Biochemist: The feature that stands out at this site is a phenylalanine on a helix of the target, a bacterial zinc- or iron-chelating protein from Bacteroidota, with more greasy side chains gathered around it. The binder is a minibinder of 81 residues. Here are both chains.

Target sequence: MGDSTNICLSCGCCCDGTMIGFVQLDPEELPVLRDLVDVENGNGEGFLLHPCKKFCDGCTIYSRRPKQCALFKCELLKSVEQKELDFDSAVEIVDELKQRRITIEEKLALLQIELPFQSFYFKMVGLKNLFQKSEPASLTQDHMALKSDLEQLDSLLSKRFGVPIL
Starting binder sequence: GYEAIYKRQFNYMSEEEAEKFIPVFEEMIELLEEGKADEVIELLKEKAKQDSKYYGVYYLIVIYLIANGDDEAAAEFLAAM

In silico complex, binder last:
């Protein structure tokens, strides 16, 4: 049984902020969702910031997800649902994404690069902007290695998940 | 530029649906560049009453600000939403 819903429960990269910074909650959903999720930003205006606290080795409220969480289907999920990619191959791709995130996070810490966002995805948008404005000759070898890691992450997100870094 | 932002944000809806939001996003960016962030927030709230998917334009705005190096403005816009 090719159960495509298992890949999202195993993946977590939307919920943990790797691929998305926040979702907007519909006003109609707020009365119910305030009992299910922590609304952390917007002074009660209905945003759910990622990383989401209801993710714990899978979304703990999957059948009652906010509308926008349920509507977001990355290309990896679509490929598994269409049986164009088997589950084990999808898991390997997810593991690659997680490893690339870890490598980048370690280099950001070593280079003391501070990006003022909670989500990894927003941090990557900011990091890409920093490199686009930098003169190549001014970058150290360590910064060039981080830039290369970012480019490889962007390629993976674009080609496998359909979620390019802007 | 805007097409890359558009393609990224609207992958949760059909392309036909997404096409109606691009002019709204572009209008909001023009207003933001004029310093009218409060007006942007009010206009999007009004549009969202008609179709809640217009809240997705908030996400595009945040991404646009970060991508242009306006990290402080992005944080301020997030706080004001």
């Amino acid at each position: 049984m090719g159960d495509s819903t298992n890949i999202c429960l195993s993946c977590g990269c939307c919920c943990d902020g790797t691929m998305i910074g926040f979702v907007q909650l519909d006003p109609e959903e707020l009365p119910v969702l305030r009992d299910l999720v922590d609304v952390e930003n917007g002074n009660g205006e209905g945003f759910l910031l990622h990383p989401c606290k209801k993710f714990c080795d899978g979304c703990t409220i999957y059948s009652r997800r906010p509308k926008q969480c349920a509507l977001f289907k990355c290309e990896l999920l679509k490929s598994v649902e269409q049986k164009e990619l088997d589950f084990d191959s999808a898991v390997e791709i997810v593991d690659e994404l997680k490893q690339r995130r870890i490598t980048i996070e370690e280099k950001l810490a070593l280079l003391q690069i501070e990006l003022p966002f909670q989500s990894f995805y927003f941090k990557m948008v900011g990091l890409k902007n920093l490199f686009q404005k930098s003169e190549p000759a001014s970058l150290t070898q360590d910064h060039m290695a981080l830039k290369s890691d970012l480019e490889q992450l962007d390629s993976l997100l674009s080609k496998r998940f359909g979620v390019p870094i802007l | 530029g805007y097409e890359a932002i558009y393609k990224r944000q609207f992958n949760y809806m059909s392309e036909e649906e997404a096409e109606k939001f691009i002019p709204v996003f572009e209008e909001m960016i023009e207003l933001l560049e004029e310093g009218k962030a409060d007006e942007v927030i009010e206009l999007l709230k009004e549009k969202a009453k008609q179709d809640s998917k217009y809240y997705g334009v908030y996400y595009l705005i945040v991404i646009y600000l970060i991508a242009n190096g306006d990290d402080e403005a992005a944080a301020e816009f997030l706080a004001a939403m």

Which residue is that phenylalanine, and what does the starting binder put against it?

Structural biologist: It is the target's F122. The binder's helix 4 covers it with Y59, V62, I63 and I66, and the target's F22, F117, V125 and L166 lie close by. Polar contacts sit further out: the binder's R8 bonds to the backbone of the target's M19, and its S52 bonds to the target's D26. All of this is computed, not measured: a structure prediction model supplies the poses, and each edit's effect comes from comparing its interface scores. Whether any of these designs binds in reality is unknown.

Biochemist: Start with trial 1, on the starting design as the baseline. Would I63E, in the middle of helix 4, be considered an affinity-maturing change?

Structural biologist: No, it is predicted to erode affinity severely, so the baseline stays. I63 rests against the target's Y121, F122 and L166. With E63 the model settles on no reliable pose, so there are no new contacts to read. The likely reason is charge: a glutamate is a poor match for such a greasy patch.

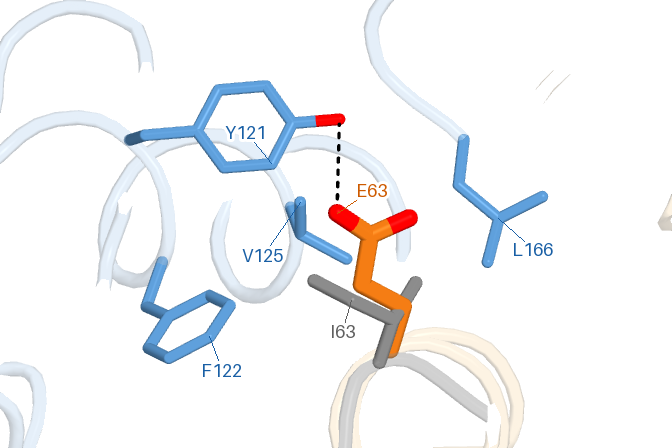
I63E, with the old side chain in gray, the new one in orange and the target's Y121, F122, V125 and L166 in blue. Throughout, dashed lines are the polar contacts of just the one model drawn; some don't hold up in repeat predictions, and the text doesn't count them.

Biochemist: Trial 2 moves to helix 5. Is the L78D variant a stronger binder?

Structural biologist: No, it's a weaker binder by prediction, and the baseline is kept. L78 sits against the target's F22, and its backbone hydrogen-bonds to N41. D78 loses both and lies against F122 instead. Elsewhere, the binder's S52 loses its bond to D26, while N11 and Y12 pick up contacts with K73 and Q68. An acid beside phenylalanine is probably the main cost.

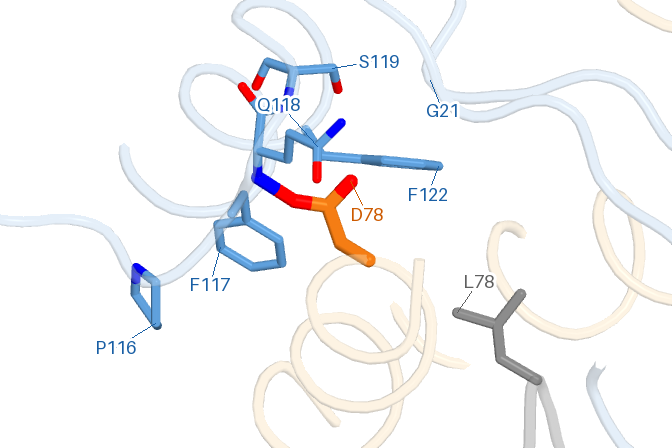
L78D, with the old binder laid onto the new pose, near the target's P116, F117 and F122.

Biochemist: Trial 3 is in helix 1, near the binder's start. Does I5M affect how the binder binds the target?

Structural biologist: It seems to: binding is predicted to weaken, though not drastically, and the edit is dropped. I5 touches the target's L166, and so does M5. Both side chains are greasy and the listed contact is the same, so the contacts don't explain the loss.

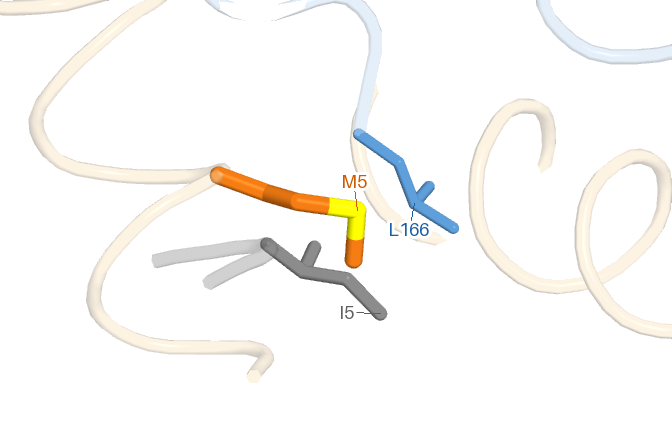
I5M beside the target's L166.

Biochemist: Trial 4 returns to helix 4, one residue before I63. Which better describes the V62W variant: a stronger binder than the baseline, or a weaker one?

Structural biologist: A much weaker one, according to the model, so V62 stays. V62 is a compact side chain lying against the target's F22 and F122. The model can't place the tryptophan variant with any confidence, which leaves its contacts unknown. Tryptophan is greasy too, so size is the likelier problem: there may be no room for it here.

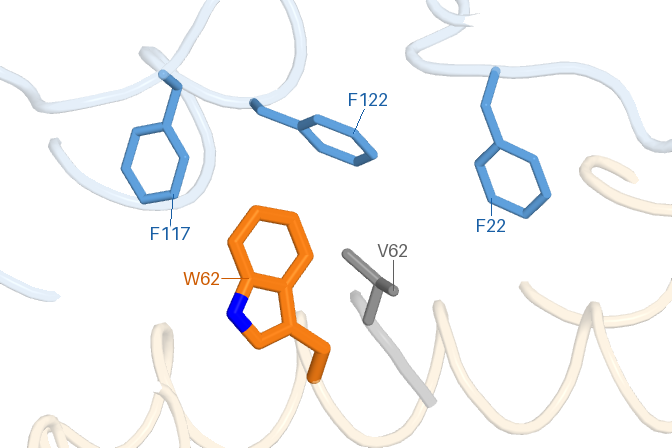
V62W near the target's F22, F117 and F122.

Biochemist: Trial 5 goes back to position 78, this time with another greasy residue. Does the L78I variant lose affinity for the target?

Structural biologist: No, it is predicted to gain affinity, and L78I joins the baseline. I78 gives up the contact with the target's F22 and the backbone hydrogen bond to N41, and packs against F122. The binder's Y12 also gains a hydrogen bond to Q68. D78 touched F122 as well, so that contact alone isn't the answer; an uncharged, greasy side chain probably suits the spot better. Why isoleucine should beat leucine is not clear from the contacts.

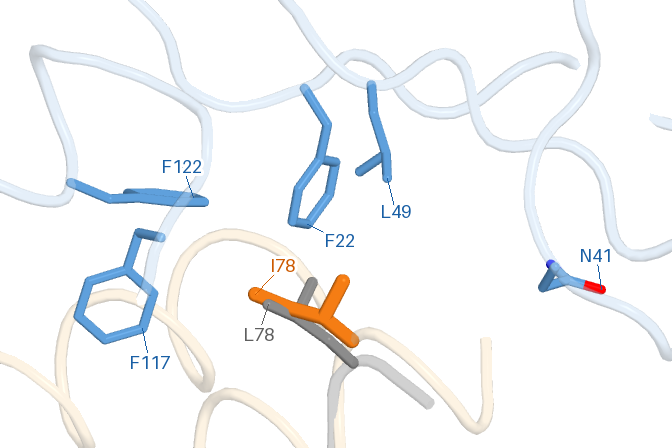
L78I with the target's F22, N41, L49, F117 and F122.

Biochemist: Trial 6 is near the end of helix 4. How would you classify the effect of A67L on binding: increased, decreased or unchanged?

Structural biologist: Increased, by prediction, so the baseline now carries L78I/A67L. A67 makes only slight contact with the target's V125, N129 and L166. L67 packs against N129, and its backbone hydrogen-bonds to K133. The binder's R8 gains a bond to the backbone of V163, and Q9 gains bonds to F22 and Q68. Y59 loses its contacts with I20 and G21. The larger side chain probably helps by filling space that alanine leaves open.

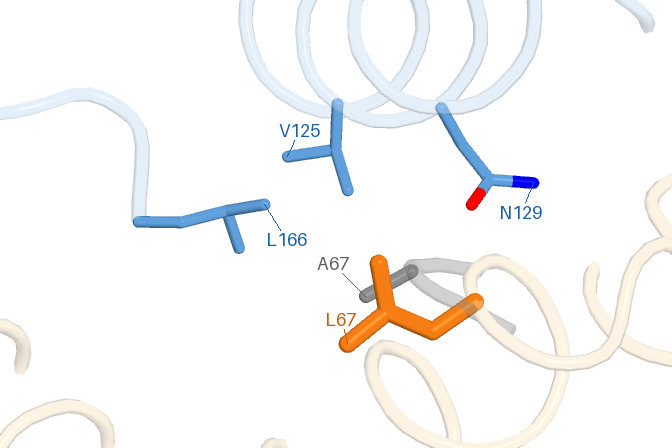
A67L with the target's V125, N129 and L166.

Biochemist: Trial 7 comes back to position 5. Would I5K be considered an affinity-maturing change?

Structural biologist: No, it is expected to erode affinity heavily, and it is not carried forward. In this baseline I5 has no lasting contact with the target, and K5 only grazes L166. The larger change is at the binder's R8, which loses its bonds to the backbones of M19 and V163 and its packing on Y121. Y59 regains a bond to the backbone of G21. Placing a positive charge near greasy L166 may be what disturbs this end of the binder.

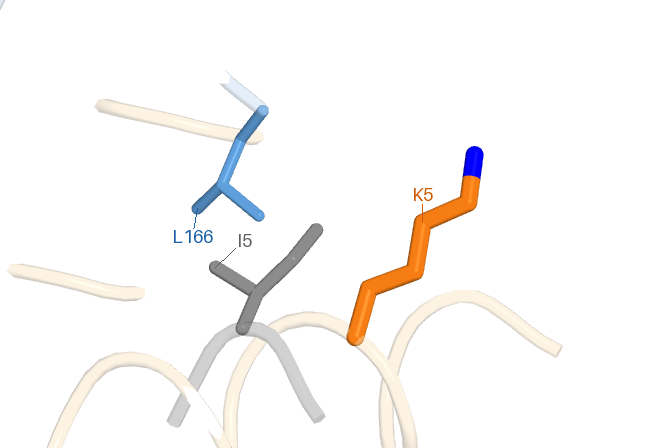
I5K beside the target's L166.

Biochemist: Trial 8 removes one hydroxyl from helix 4. Is the Y58F variant a stronger binder?

Structural biologist: Yes, stronger by prediction, and the baseline becomes L78I/A67L/Y58F. Y58 lies against the target's F47, and F58 does the same. Around it, the binder's Q9 packs on F22 and S52 packs on Q24, while I66 loses F122 and M81 loses F22. The tyrosine's hydroxyl has no recorded partner on the target, so a plain aromatic ring probably suits F47 at least as well.

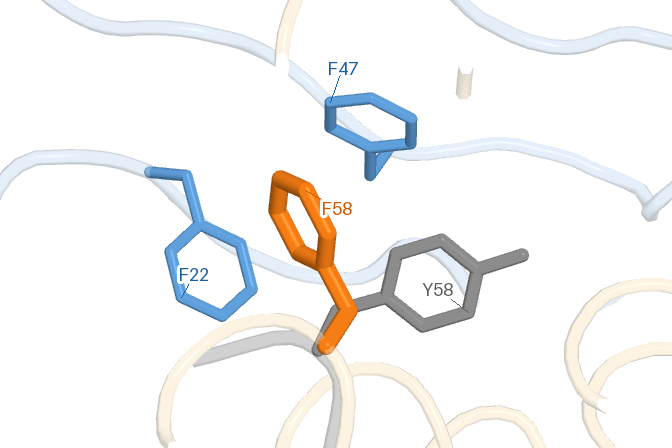
Y58F with the target's F22 and F47.

Biochemist: Trial 9 tests position 63 again, with a smaller residue. Does I63T affect how the binder binds the target?

Structural biologist: It seems to: binding is predicted to weaken greatly, and I63 is kept. I63 packs against the target's F122, V125 and L166, whereas T63 merely brushes L166. A new contact between the binder's Y12 and F72 doesn't make up for that. Threonine is smaller and more polar than isoleucine, so it probably covers the greasy patch poorly.

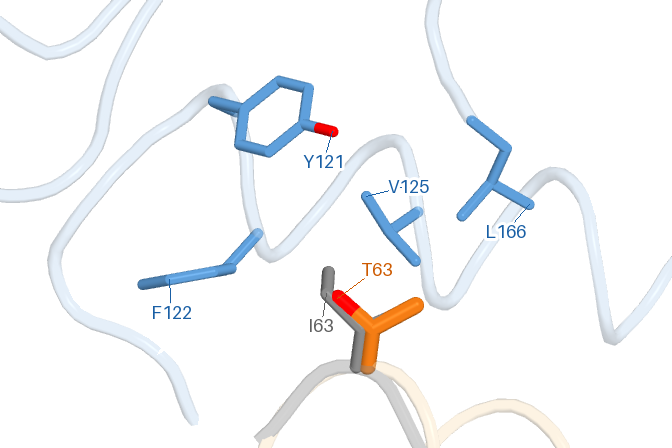
I63T with the target's Y121, F122, V125 and L166.

Biochemist: Trial 10 takes a hydroxyl off the loop after helix 1. Which better describes the Y12F variant: a stronger binder than the baseline, or a weaker one?

Structural biologist: A far weaker one, as modelled, so the tyrosine stays. Y12 packs on the target's Q68 and L71 and hydrogen-bonds to Q68. F12 keeps the packing but loses the bond. The binder's Q9 also lets go of F22, and S52 of Q24. The missing hydrogen bond is a reasonable suspect, though it seems a small change for so large a drop.

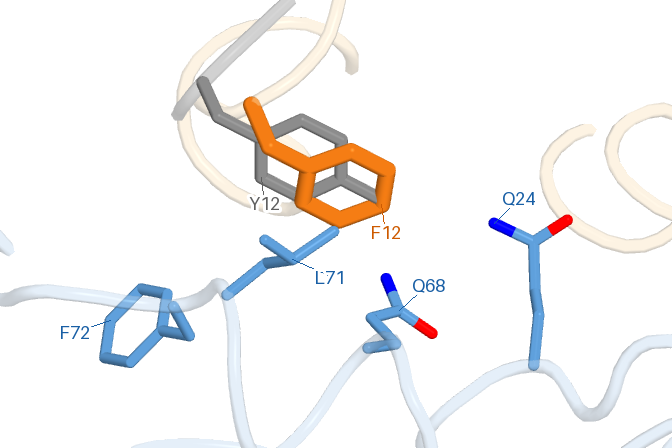
Y12F with the target's Q24, Q68, L71 and F72.

Biochemist: Trial 11 puts a long, charged residue at the start of helix 4. Does the S52R variant lose affinity for the target?

Structural biologist: Yes, a great deal of affinity is predicted to be lost, and the baseline holds. S52 packs on the target's Q24 and D26 and hydrogen-bonds to D26. R52 finds other partners: its backbone bonds to Q24, its side chain bonds to the backbone of L25, and it packs on P27. It has no listed contact with D26, despite the opposite charges. The binder's F10 loses Q24 and Y55 loses G46, so arginine's bulk may be crowding its neighbours.

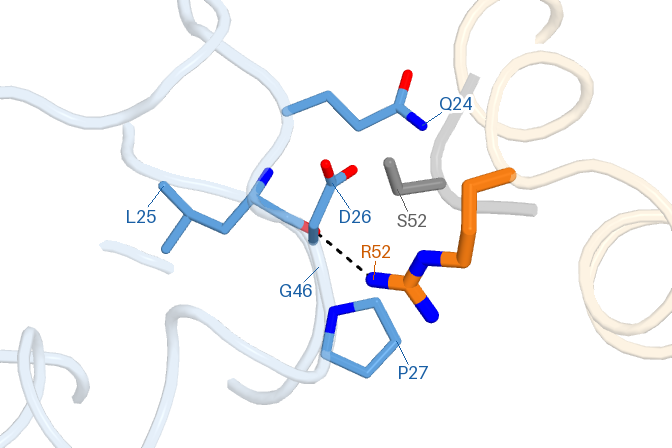
S52R with the target's Q24, L25, D26, P27 and G46.

Biochemist: Trial 12 repeats I5K, now on the baseline that includes Y58F. Is its effect on binding increased, decreased or unchanged?

Structural biologist: Decreased, and again by a wide margin in the prediction, so I5 remains. I5 grazes the target's L166; K5 has no lasting contact at all. The binder's R8 loses its bond to the backbone of V163, and Q9 leaves F22 to bond with Y121. Y55 and Y59 gain bonds to E45 and G21, yet the result is still poor. As before, a charge probably doesn't suit this greasy corner.

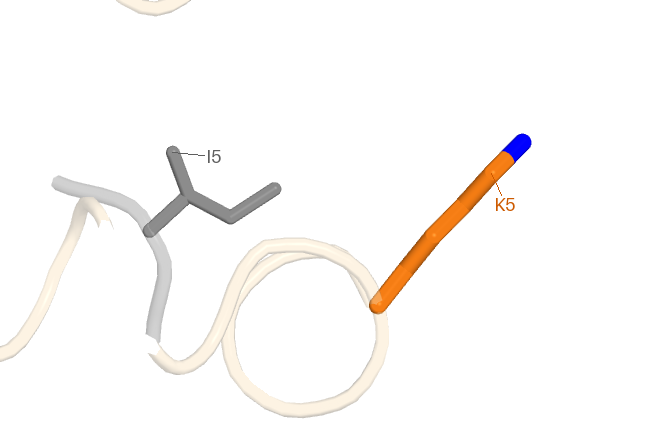
I5K on the later baseline, with the old binder laid onto the new pose.

Biochemist: Trial 13 replaces the arginine of helix 1. Would R8Y be considered an affinity-maturing change?

Structural biologist: No, it is predicted to erode affinity badly, and R8 is retained. R8 hydrogen-bonds to the backbones of the target's M19, V163 and P164 and packs on Y121, V163 and P164. Y8 keeps only the packing on P164. The neighbouring Q9 also loses its contacts with F22 and Q68, though it gains a bond to Y121. Tyrosine has no positive charge and less capacity for hydrogen bonding, which probably explains much of the loss.

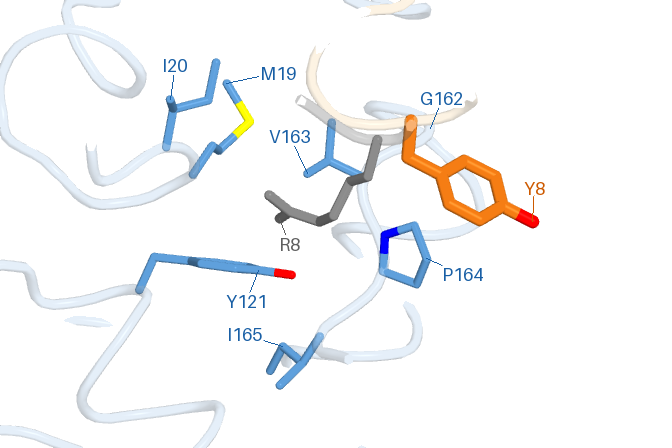
R8Y with the target's M19, Y121, V163 and P164.

Biochemist: Trial 14 changes the aromatic residue at position 10, where helix 1 gives way to the loop. Is the F10Q variant a stronger binder?

Structural biologist: No, it's a much weaker binder in the model, and F10 stays. F10 packs on the target's Q24 and Q68, while Q10 has no lasting contact. The binder's R8 loses V163, and Q9 loses its bond to the backbone of F22. S52 gains packing on P27. Glutamine lacks the broad aromatic surface of phenylalanine, which is the likely loss.

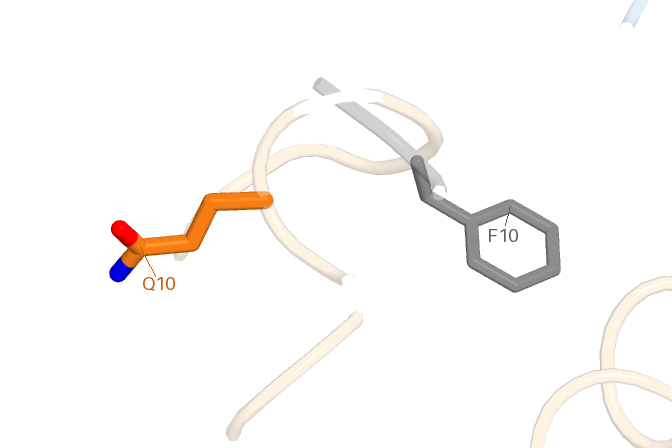
F10Q, with the old binder laid onto the new pose.

Biochemist: Trial 15 reverses a charge on helix 5. Does E72K affect how the binder binds the target?

Structural biologist: It doesn't appear to: predicted binding is about the same, and the baseline is left as it was. E72 packs on the target's P116, and K72 hardly reaches it. Proline carries no charge, so it probably has little preference between the two.

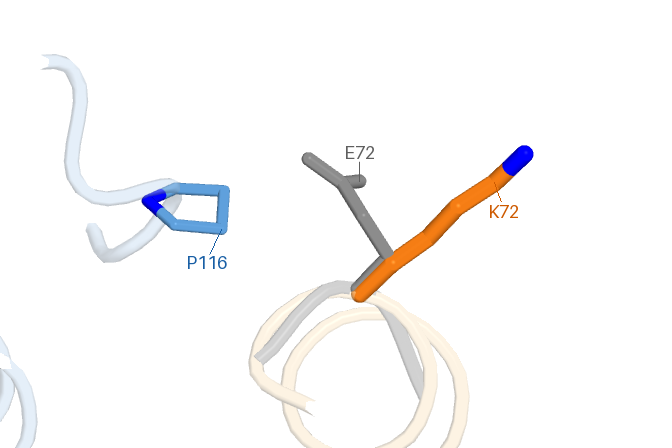
E72K beside the target's P116.

Biochemist: Trial 16 returns to position 12 with a much smaller residue. Which better describes the Y12S variant: a stronger binder than the baseline, or a weaker one?

Structural biologist: A weaker one, by prediction, and Y12 is kept. S12 loses everything the tyrosine had: the packing on the target's Q68 and L71 and the hydrogen bond to Q68. The binder's Q9 gains a bond to Q24. Losing the ring probably hurts. Still, the drop is smaller than with Y12F, which kept the packing, and the contacts don't explain that order.

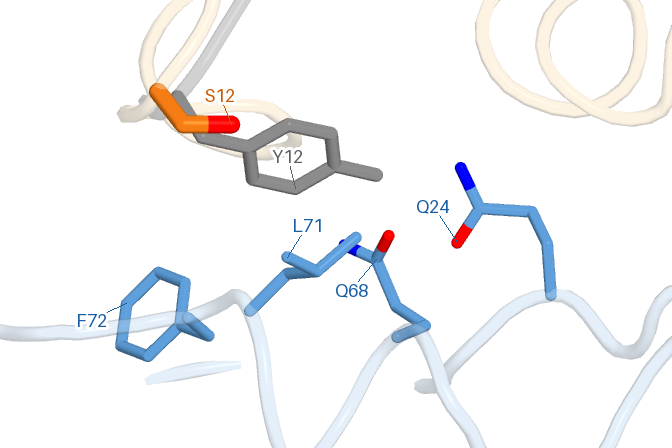
Y12S with the target's Q24, Q68, L71 and F72.

Biochemist: Trial 17 swaps a polar residue in helix 1 for a greasy one. Does the Q9I variant lose affinity for the target?

Structural biologist: Yes, it is predicted to lose a great deal, and Q9 stays. Q9 bonds to the backbone of the target's F22 and packs on it, and its own backbone bonds to Q68. I9 has no lasting contact. The whole pose shifts, and the binder's R8 loses M19, Y121 and V163, gaining only L166. Isoleucine's side chain can't hydrogen-bond, which is probably where the trouble starts.

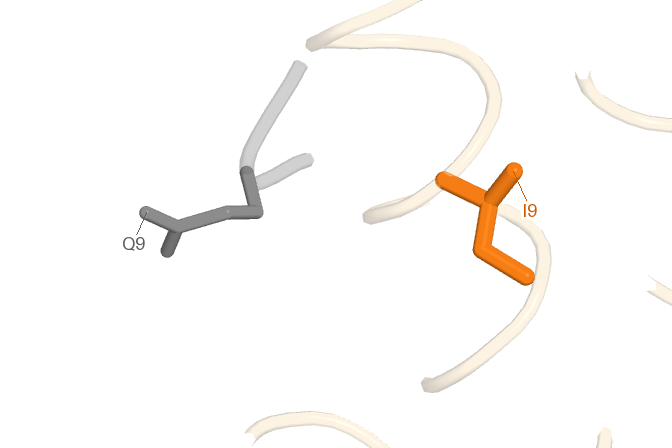
Q9I, with the old binder laid onto the new pose.

Biochemist: Which design is the overall best, then?

Structural biologist: The one carrying L78I/A67L/Y58F, predicted to be far better than the starting design, with a confidently modelled interface.

Final binder sequence: GYEAIYKRQFNYMSEEEAEKFIPVFEEMIELLEEGKADEVIELLKEKAKQDSKYYGVFYLIVIYLILNGDDEAAAEFIAAM

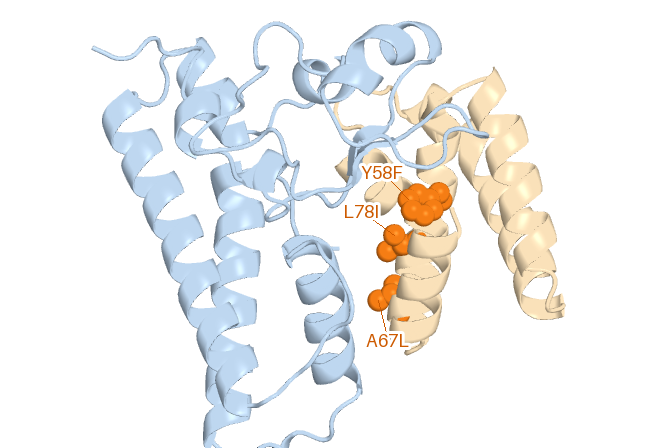
The whole final complex, with the target in pale blue, the binder in pale orange and the side chains that differ from the start as orange spheres.

Biochemist: What does this target want from a binder?

Structural biologist: The predictions favor a greasy core on helices 4 and 5, facing the target's F122 and its neighbours. Position 63 needs a full-sized greasy side chain, since both glutamate and threonine fail there. Position 62 favors compact valine over tryptophan. Position 78 favors isoleucine over leucine, and aspartate does poorly. Leucine beats alanine at 67, and phenylalanine beats tyrosine at 58.

Biochemist: And around that core?

Structural biologist: There the predictions favor specific partners. Arginine at 8 and glutamine at 9 reach the target's backbone, and neither replacement tried keeps those bonds. Phenylalanine at 10 and tyrosine at 12 cover Q68, and tyrosine also bonds to it. Serine at 52 suits D26 better than arginine does. Isoleucine at 5 beats methionine and lysine, although its own contact is slight and the reason is uncertain. Position 72 tolerates either charge.

Biochemist: What should a designer avoid?

Structural biologist: By these predictions, avoid charges in the greasy core or near L166, oversized side chains at 62 and 52, and swaps at 8 or 9 that give up hydrogen bonds to the target's backbone.